Target: ATP-binding protein from Thermomonosporaceae

Target sequence: MGGAVPEVWISAADGCDMVRADAVVMFRMDHTGRLTAQLRDEAKVSVTLLEGSSGSGHPPADFHRRLARAIAELADSSGAHLIRAESTDGAWSWISEAL

Starting binder: SLLAAEFENVMSWIPVFVRKVEEEGAKYISVEEAKELAARLTAALREALRNGDAERLSRISEAFYHFKHVALDPESSEAEYEAAAAELERLINQ

A model of the two together, with the target as the first chain:
């Protein structure tokens, strides 16, 4: 992520905020399945990207790694993109859409 | 499929649970007990998958997620731990 890069945004868990991917310095997946992003500079701020859930709604343990991969795969794209989590019948994925 | 996706999700958390007990300890379960439980849990999940038993796989998964949360939370009481462990054990042994 250097120079002129595409704008990649990540939807916050509540759907009300978007976080720039290049503002994130760390993704944390805790044992409850909650995923948070810690922002660069002013690094007192963490944003919840996924609240986690009980039962069969639990994301896979590597879901934060899949987010990092999804961000990297957009490096060659043009324009702005929004990444959000999607769960369909227990199958979890990161979905991107052009903005 | 839905059944396979649920199976893969819960299976991904079993080694994470065991690793957390190994690295950080847990108040009511030893590493040896966690590994033994992991093996029995894995066997039960594989059986549910083999039989196409989506309801059983879902019930075991929910019980494991709850048990994991209680077992790894230092503020859980012994009674909370024992209840979560008993429910998981009951489902594994069906």
């Amino acid at each position: 992520m250097g120079g002129a890069v595409p704008e990649v945004w990540i939807s916050a868990a509540d759907g009300c905020d978007m976080v720039r991917a290049d503002a994130v310095v760390m993704f944390r997946m805790d044992h409850t399945g909650r995923l948070t992003a810690q922002l660069r500079d002013e690094a007192k701020v963490s944003v919840t990207l996924l609240e986690g859930s009980s039962g069969s709604g639990h994301p896979p343990a590597d879901f934060h790694r899949r987010l990092a991969r999804a961000i990297a795969e957009l490096a060659d794209s043009s324009g702005a993109h929004l990444i959000r989590a999607e769960s369909t019948d227990g199958a979890w994925s990161w979905i991107s859409e052009a903005l | 499929s839905l059944l396979a996706a649920e199976f893969e999700n819960v299976m991904s958390w079993i080694p994470v649970f065991v690793r957390k007990v190994e690295e950080e300890g847990a108040k009511y379960i030893s590493v040896e007990e966690a590994k033994e439980l992991a093996a029995r849990l894995t066997a039960a999940l594989r059986e549910a998958l083999r039989n196409g038993d989506a309801e059983r796989l879902s019930r075991i998964s929910e019980a494991f997620y709850h048990f994991k949360h209680v077992a790894l939370d230092p503020e859980s009481s012994e009674a909370e731990y024992e209840a979560a462990a008993a429910e998981l054990e009951r489902l594994i042994n069906q």

All structures here, and the effects of every mutation, are computed predictions rather than measurements.

## Mutant 1

Lys68→His changes a residue in binder helix 3 that hydrogen-bonds to target His58 and the backbone of target His31. The prediction is a loss in affinity. His68 packs against His31 and keeps the backbone bond, but no longer reaches His58. A short, rigid ring may fit here less well than lysine's long, flexible chain.

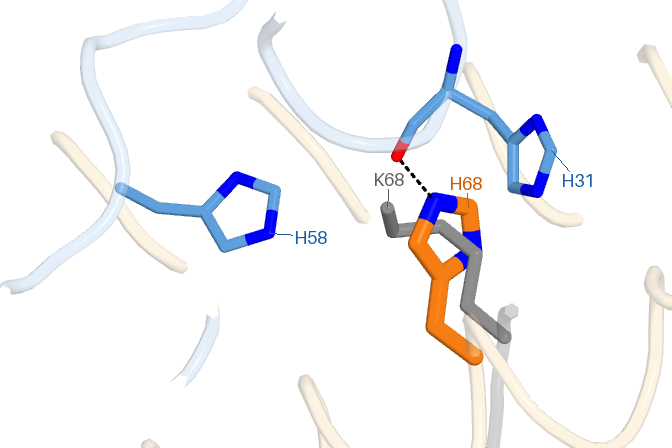
Lys68→His beside target His31 and His58, with the old side chain gray, the new one orange and target residues blue. Throughout, dashed lines are the polar contacts of just the one model drawn; the text counts only contacts that most of the models share.

## Mutant 2

His69→Ser replaces the neighboring ring, which rests on target Thr32. Modelled in complex, the mutant seems to bind about as well as the starting design, which remains the current lead. Ser69 only grazes target His31 and Thr32, so the ring's packing probably contributes little.

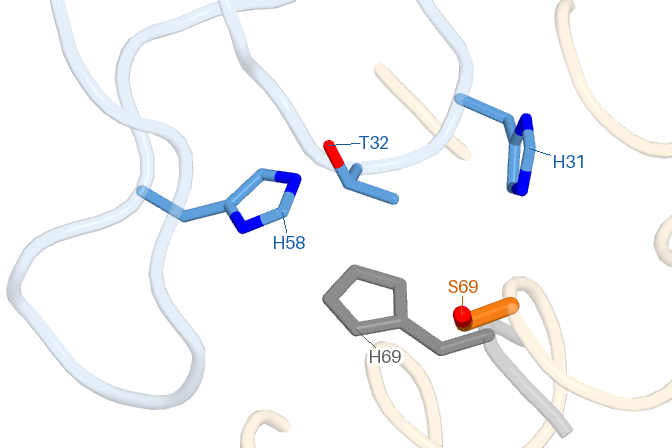
His69→Ser with target His31, Thr32 and His58.

## Mutant 3

Val16→Ala trims a helix 1 residue in faint contact with target Ala61. The predicted grip is essentially unchanged, and the mutation is not kept. Alanine makes the same marginal contact, suggesting that valine's extra bulk does little for the interface.

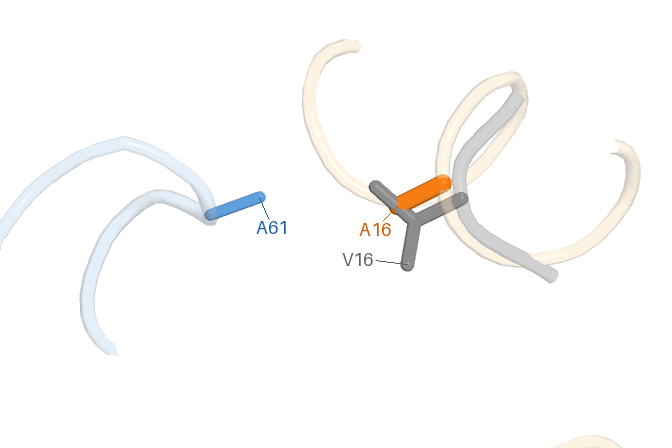
Val16→Ala near target Ala61.

## Mutant 4

His69→Asp puts a short acidic side chain in place of the ring on target Thr32. Predicted affinity rises, and this becomes the current lead. Asp69 still packs on Thr32 and adds a hydrogen bond to target Ser53. The carboxylate, a good acceptor, probably explains the gain, since serine makes no such bond and brings no benefit.

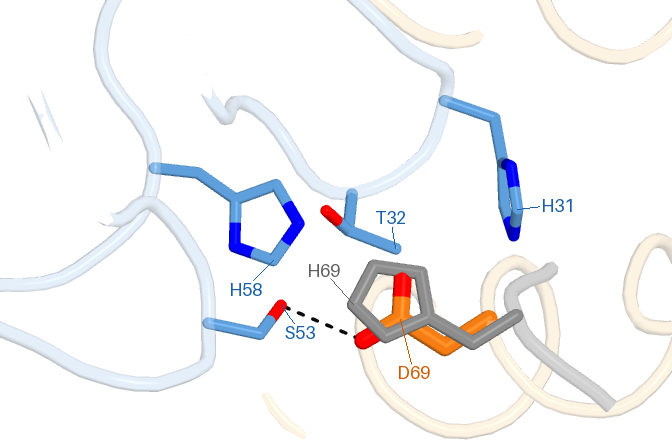
His69→Asp among target His31, Thr32, Ser53 and His58.

## Mutant 5

Leu2→Arg + Ala5→Leu + Asp69→Glu + Leu72→Glu alters both binding helices. In helix 1, Leu2 and Ala5 lie against target Asp89 and Ala91. In helix 3, Asp69 contacts target Thr32 and Ser53, and Leu72 packs on target His31. The mutant is modelled as a far weaker binder and is dropped. It cannot be placed reliably on the target, so there are no new contacts to interpret and no single mutation to blame.

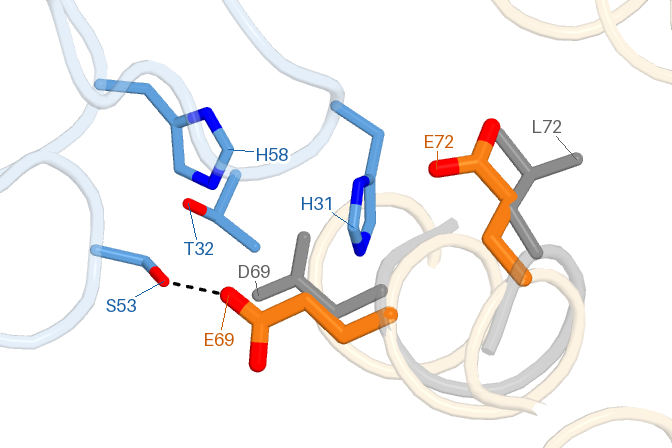
The Asp69→Glu + Leu72→Glu sites, with target His31, Thr32, Ser53 and His58.

## Mutant 6

Lys20→Ala + Lys68→Met removes two positive charges. Lys20, in helix 1, has no lasting target contact, while Lys68 bonds to target His58 and the His31 backbone. The predicted grip tightens, and both mutations enter the current lead.

Ala20 stays clear of the target and Met68 only brushes the two histidines, but binder Asp69 gains a hydrogen bond to His58. Lysine's bonds are evidently dispensable. A flexible, neutral chain may leave Asp69 better placed, though the two mutations are not tested separately.

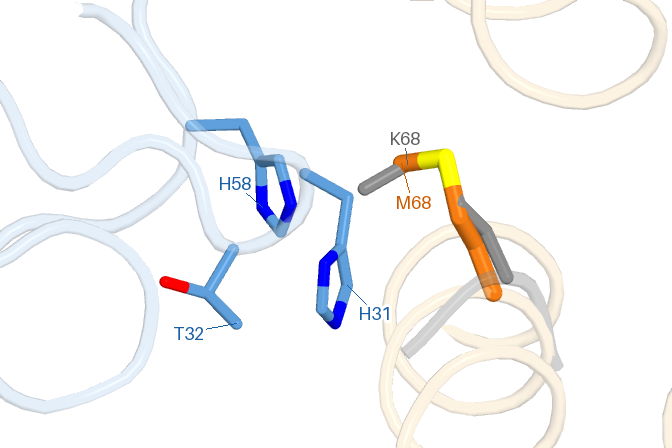
Lys68→Met with target His31, Thr32 and His58.

## Mutant 7

Met68→Gln + Asp69→Tyr replaces both the methionine near target His31 and His58 and the aspartate bonded to target Ser53 and His58. Computed affinity falls sharply, and the pair is discarded. Gln68 bonds to the His31 backbone, Tyr69 packs on target Thr32 and Ser54, and binder Glu62, Tyr65 and His66 pick up contacts along target residues 54–56. These additions apparently cannot make up for losing aspartate's bonds, although either mutation could be responsible.

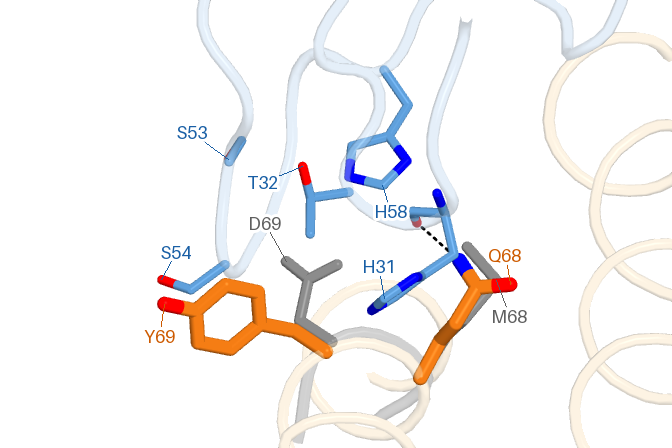
Met68→Gln + Asp69→Tyr with target His31, Thr32, Ser53, Ser54 and His58.

## Mutant 8

Ser12→Ala removes a helix 1 hydroxyl that hydrogen-bonds to the backbone of target Ala61. The modelled complex suggests much weaker binding, so serine stays. Ala12 hardly reaches Ala61, and binder Ala5 also loses its contact with target Ala91. That one small bond probably helps seat the whole helix.

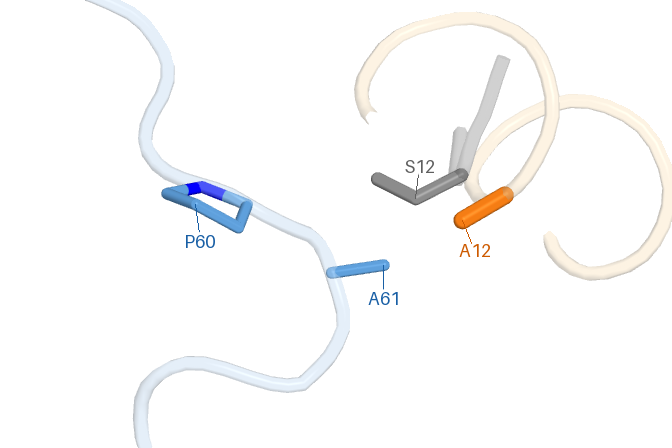
Ser12→Ala beside target Pro60 and Ala61.

## Mutant 9

Leu72→Lys puts a charge on the helix 3 residue that packs against target His31. The predicted grip is far looser, and leucine is retained. Lys72 still lies against His31, so the contacts alone do not explain the drop. A branched, nonpolar side chain may cover the ring better, without the cost of drawing a charge out of water.

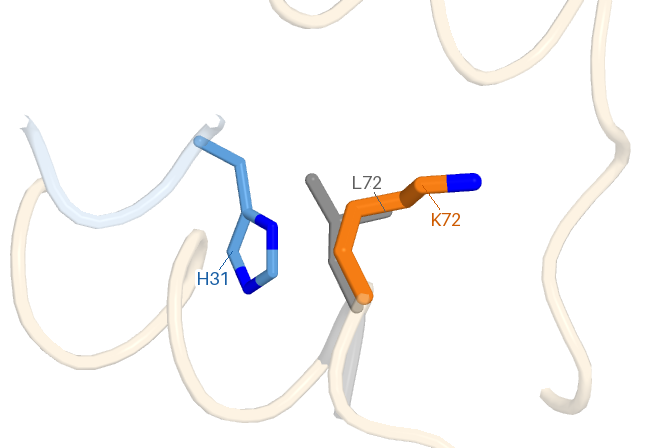
Leu72→Lys against target His31.

## Mutant 10

Ile60→Leu swaps isomers at a helix 3 position with no stable target contact. Predicted affinity is about the same, and the current lead stands. Leu60 does not engage the target either, and so conservative a swap probably leaves the fold undisturbed.

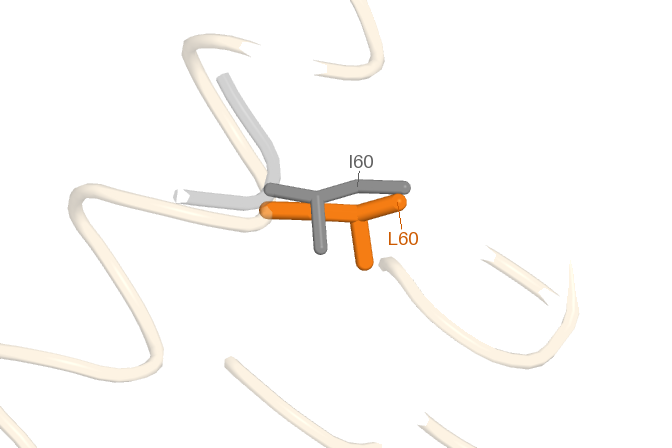
Ile60→Leu, with no target residue near enough to show.

## Mutant 11

Ala5→Val + Met68→Phe + Leu72→Asn + Asp73→Ser changes the contact with target Ala91 and three residues around target His31. Leu72 packs on that ring, while Met68 and the loop residue Asp73 only skim it. The mutant is modelled as binding much more weakly and is set aside.

Val5 touches target Gly90 as well as Ala91, and Phe68 packs on His31, but Asn72 and Ser73 lose contact. Binder Asp69 trades its bonds with target Ser53 and His58 for one with His31. Losing leucine's packing and redirecting the aspartate are both plausible causes.

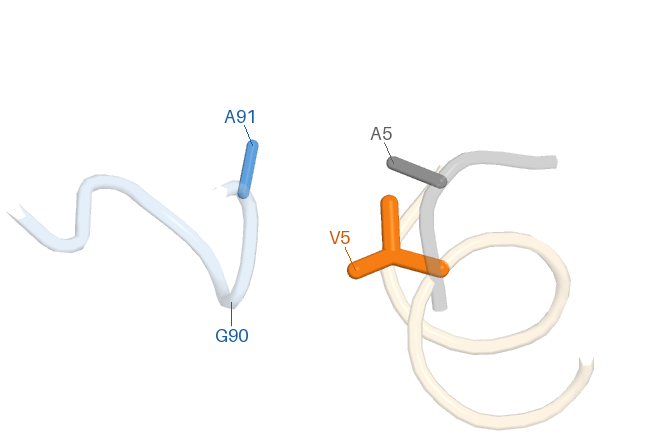
Ala5→Val beside target Gly90 and Ala91.

## Mutant 12

Met68→Glu places an acid where methionine lightly touches target His31 and His58. The predicted grip loosens greatly, so methionine stays. Glu68 packs on His31, and binder Asp69 loses its bond to His58. A second carboxylate next to Asp69 may repel it, or may be costly to bury at the interface.

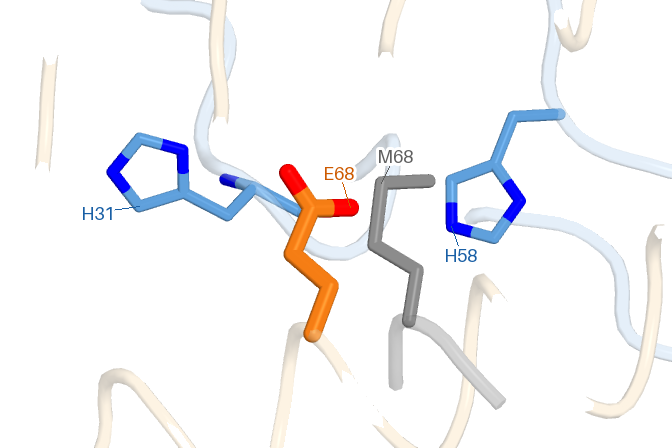
Met68→Glu with target His31 and His58.

## Mutant 13

Ser12→Asp + Val16→Tyr + Tyr65→His + Asp69→Asn affects both helices. Ser12 bonds to the backbone of target Ala61, which Val16 grazes. Tyr65 packs on target His58, and Asp69 bonds to that histidine and target Ser53. The prediction is a large loss in affinity, and none of the mutations is kept.

Tyr16, His65 and Asn69 form hydrogen bonds with the target's His31 backbone, His58 and Ser53 backbone, respectively. Asp12, however, loses serine's bond and sits near target Asp62, while binder Ala5 and Asn9 lose packing. Charge repulsion unseating helix 1 is a likely contributor, though it is not isolated.

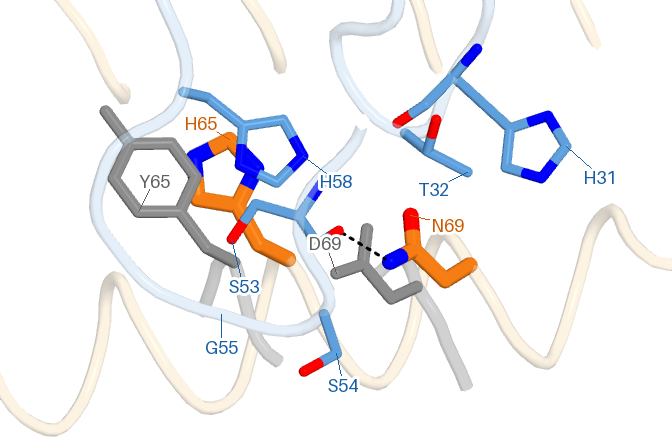
Tyr65→His + Asp69→Asn with target His31, Thr32, Ser53, Ser54, Gly55 and His58.

## Mutant 14

Asn9→Arg lengthens a helix 1 residue that bonds to the backbone of target His58 and packs on target Pro60. In the modelled complex it appears to be a stronger binder, and it becomes the current lead. Arg9 keeps both contacts and also lies against target Pro59. Its long chain can cover the prolines while its tip donates a hydrogen bond. This seems to outweigh binder Trp13 losing contact with Pro60 and binder Asp69 losing its His58 bond.

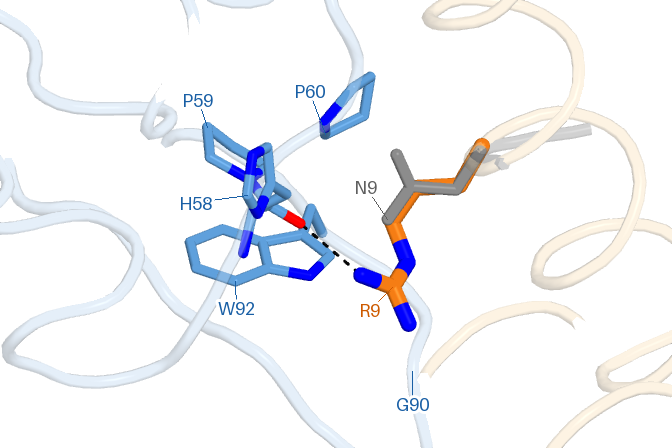
Asn9→Arg with target His58, Pro59, Pro60, Gly90 and Trp92.

## Mutant 15

Leu2→His + Glu6→Arg + Arg9→Leu + Leu72→Pro falls mostly in helix 1. Leu2 rests on target Asp89, Glu6 skims target Gly90, and Arg9 engages target residues 58–60. Leu72 covers target His31. The predicted grip is much looser, and the current lead is unchanged.

His2 bonds to Asp89, and Arg6 packs against it. Leu9 touches target Pro59, Pro60 and Trp92 but cannot bond to the His58 backbone. Pro72 still meets His31, yet may distort helix 3. Either of these last two changes could account for the loss.

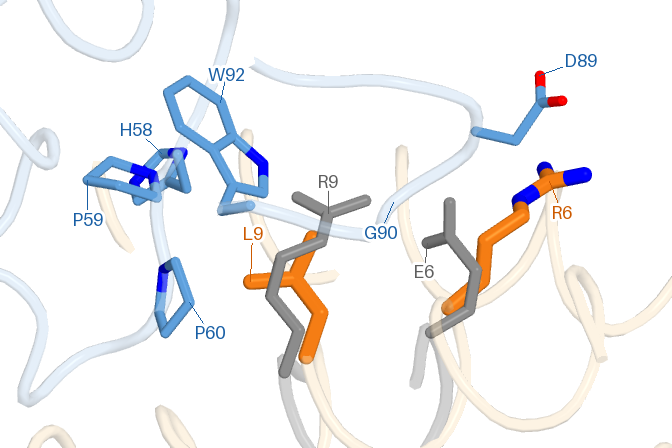
Glu6→Arg + Arg9→Leu with target His58, Pro59, Pro60, Asp89, Gly90 and Trp92.

## Mutant 16

Leu2→Val + Glu6→Gln + Arg9→Leu + Asp73→His alters the same helix 1 contacts, plus the loop residue that brushes target His31. Computed affinity declines, so the mutant is not adopted. Val2, Gln6 and His73 make much the same contacts as before. Leu9 covers the target prolines without bonding to the His58 backbone, and binder Met68 loses the packing on His58 that it has in the current lead. Both Leu9 mutants hint that position 9 needs a hydrogen-bond donor as well as bulk.

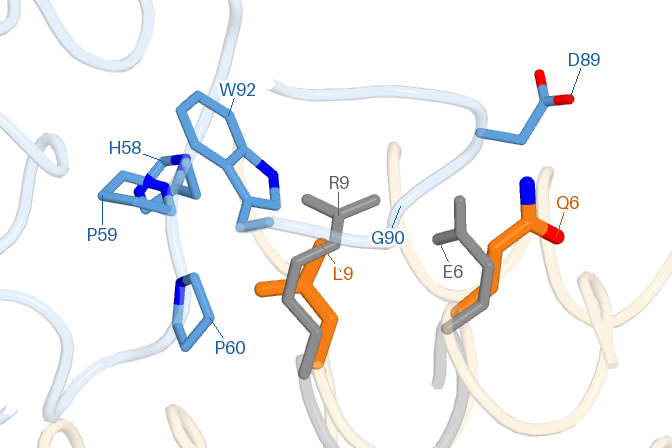
Glu6→Gln + Arg9→Leu with target His58, Pro59, Pro60, Asp89, Gly90 and Trp92.

## Mutant 17

Arg9→Asn + Asp69→Ala reverts the residue lying across target Pro59 and Pro60 and removes the carboxylate bonded to target Ser53. The mutant is modelled as a far weaker binder and is dropped. Asn9 bonds to the target's His58 and Gly90 backbones but misses Pro59. Ala69 makes no lasting contact, and binder Met68 comes off His58. The loss exceeds the earlier gain from Arg9, suggesting that removing Asp69 has its own cost.

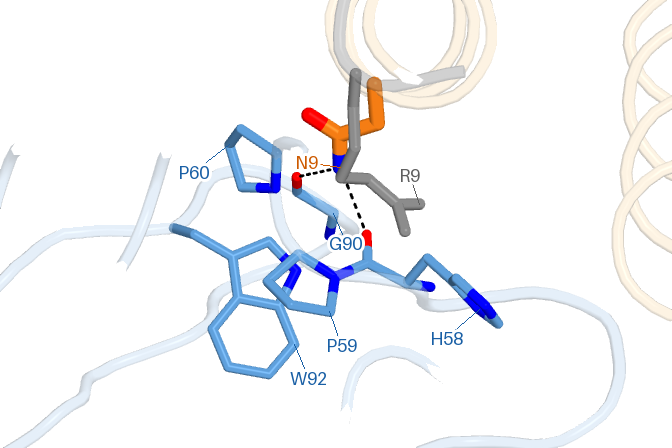
Arg9→Asn with target His58, Pro59, Pro60, Gly90 and Trp92.

## Mutant 18

Tyr65→Gln replaces the helix 3 aromatic ring that packs on target His58. The predicted grip slackens greatly, and tyrosine stays. Gln65 still touches His58 and even bonds to both its side chain and its backbone, so lost contacts do not explain the result. A broad ring probably complements this histidine better than an amide, whose bonds may merely replace those made with water.

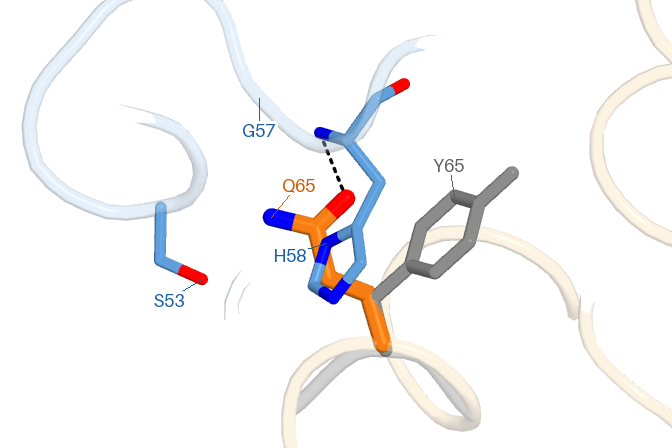
Tyr65→Gln with target Ser53, Gly57 and His58.

## Mutant 19

Leu2→Asn + Glu6→Asn + Leu49→Tyr + Glu78→Lys combines two helix 1 mutations with one each in helices 2 and 4. Leu2 packs on target Asp89 and Glu6 grazes target Gly90, while the other two have no consistent target contact. Predicted affinity improves, and all four enter the current lead.

Asn2 only brushes Asp89, but Asn6 hydrogen-bonds to its backbone. Tyr49 and Lys78 remain off the interface. The new bond and the removal of a negative charge near Asp89 are plausible reasons, though no single mutation can be credited.

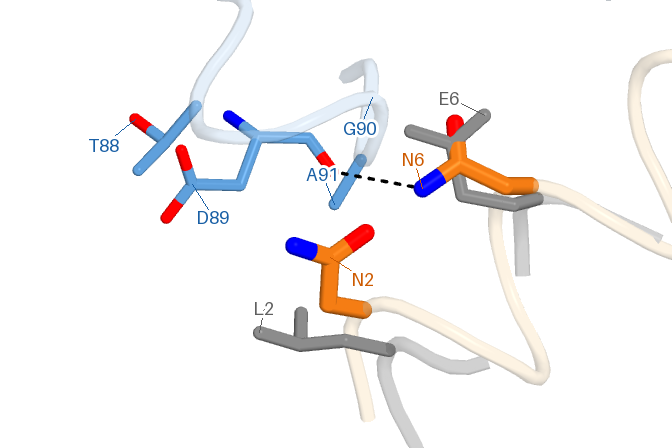
Leu2→Asn + Glu6→Asn with target Thr88, Asp89, Gly90 and Ala91.

## Final design

Mutant 19 is the best design overall, with a confidently modelled interface and far stronger predicted binding than the start. It carries Leu2→Asn + Glu6→Asn + Asn9→Arg + Lys20→Ala + Leu49→Tyr + Lys68→Met + His69→Asp + Glu78→Lys.

Final sequence: SNLAANFERVMSWIPVFVRAVEEEGAKYISVEEAKELAARLTAALREAYRNGDAERLSRISEAFYHFMDVALDPESSKAEYEAAAAELERLINQ

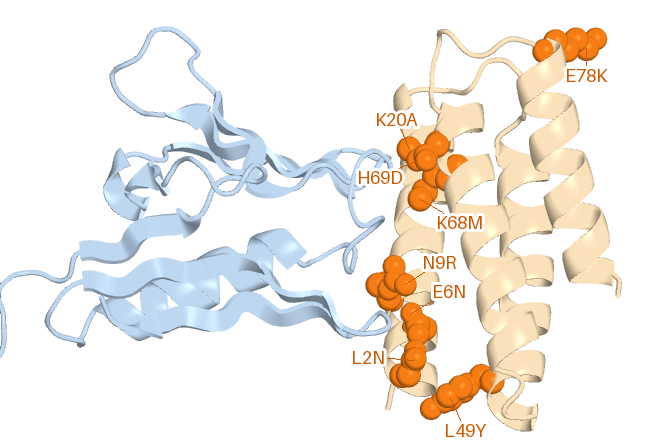
The final complex, with the target pale blue, the binder pale orange and side chains that differ from the start as orange spheres.

## What the target wants

On binder helix 1, the predictions favor side chains that hydrogen-bond to the target's loop backbones: Ser12 to Ala61, Arg9 to His58 and Gly90, and, less certainly, Asn6 to Asp89. Arg9 also has the length to cover target Pro59 and Pro60. Binder Ala5 rests on target Ala91. Binder Trp13 packs against target Met29, His31, Gly33, His58 and Ala61 and bonds to the Pro59 backbone; it looks central but is never mutated.

On helix 3, they favor aromatic Tyr65 and flexible, neutral Met68 against target His58, and nonpolar Leu72 against target His31. Position 69 does best with a short acid that reaches target Ser53. Binder positions 16 and 60 tolerate the modest changes tried.

The predictions argue against removing the Ser12 hydroxyl, replacing the Tyr65 ring with an amide, putting histidine or glutamate at 68, or putting lysine at 72. Combined mutants also cast doubt on leucine at 9 and on an acid at 12, near target Asp62. Extra hydrogen bonds alone are a poor guide, since several mutants add them and are still predicted to bind far more weakly.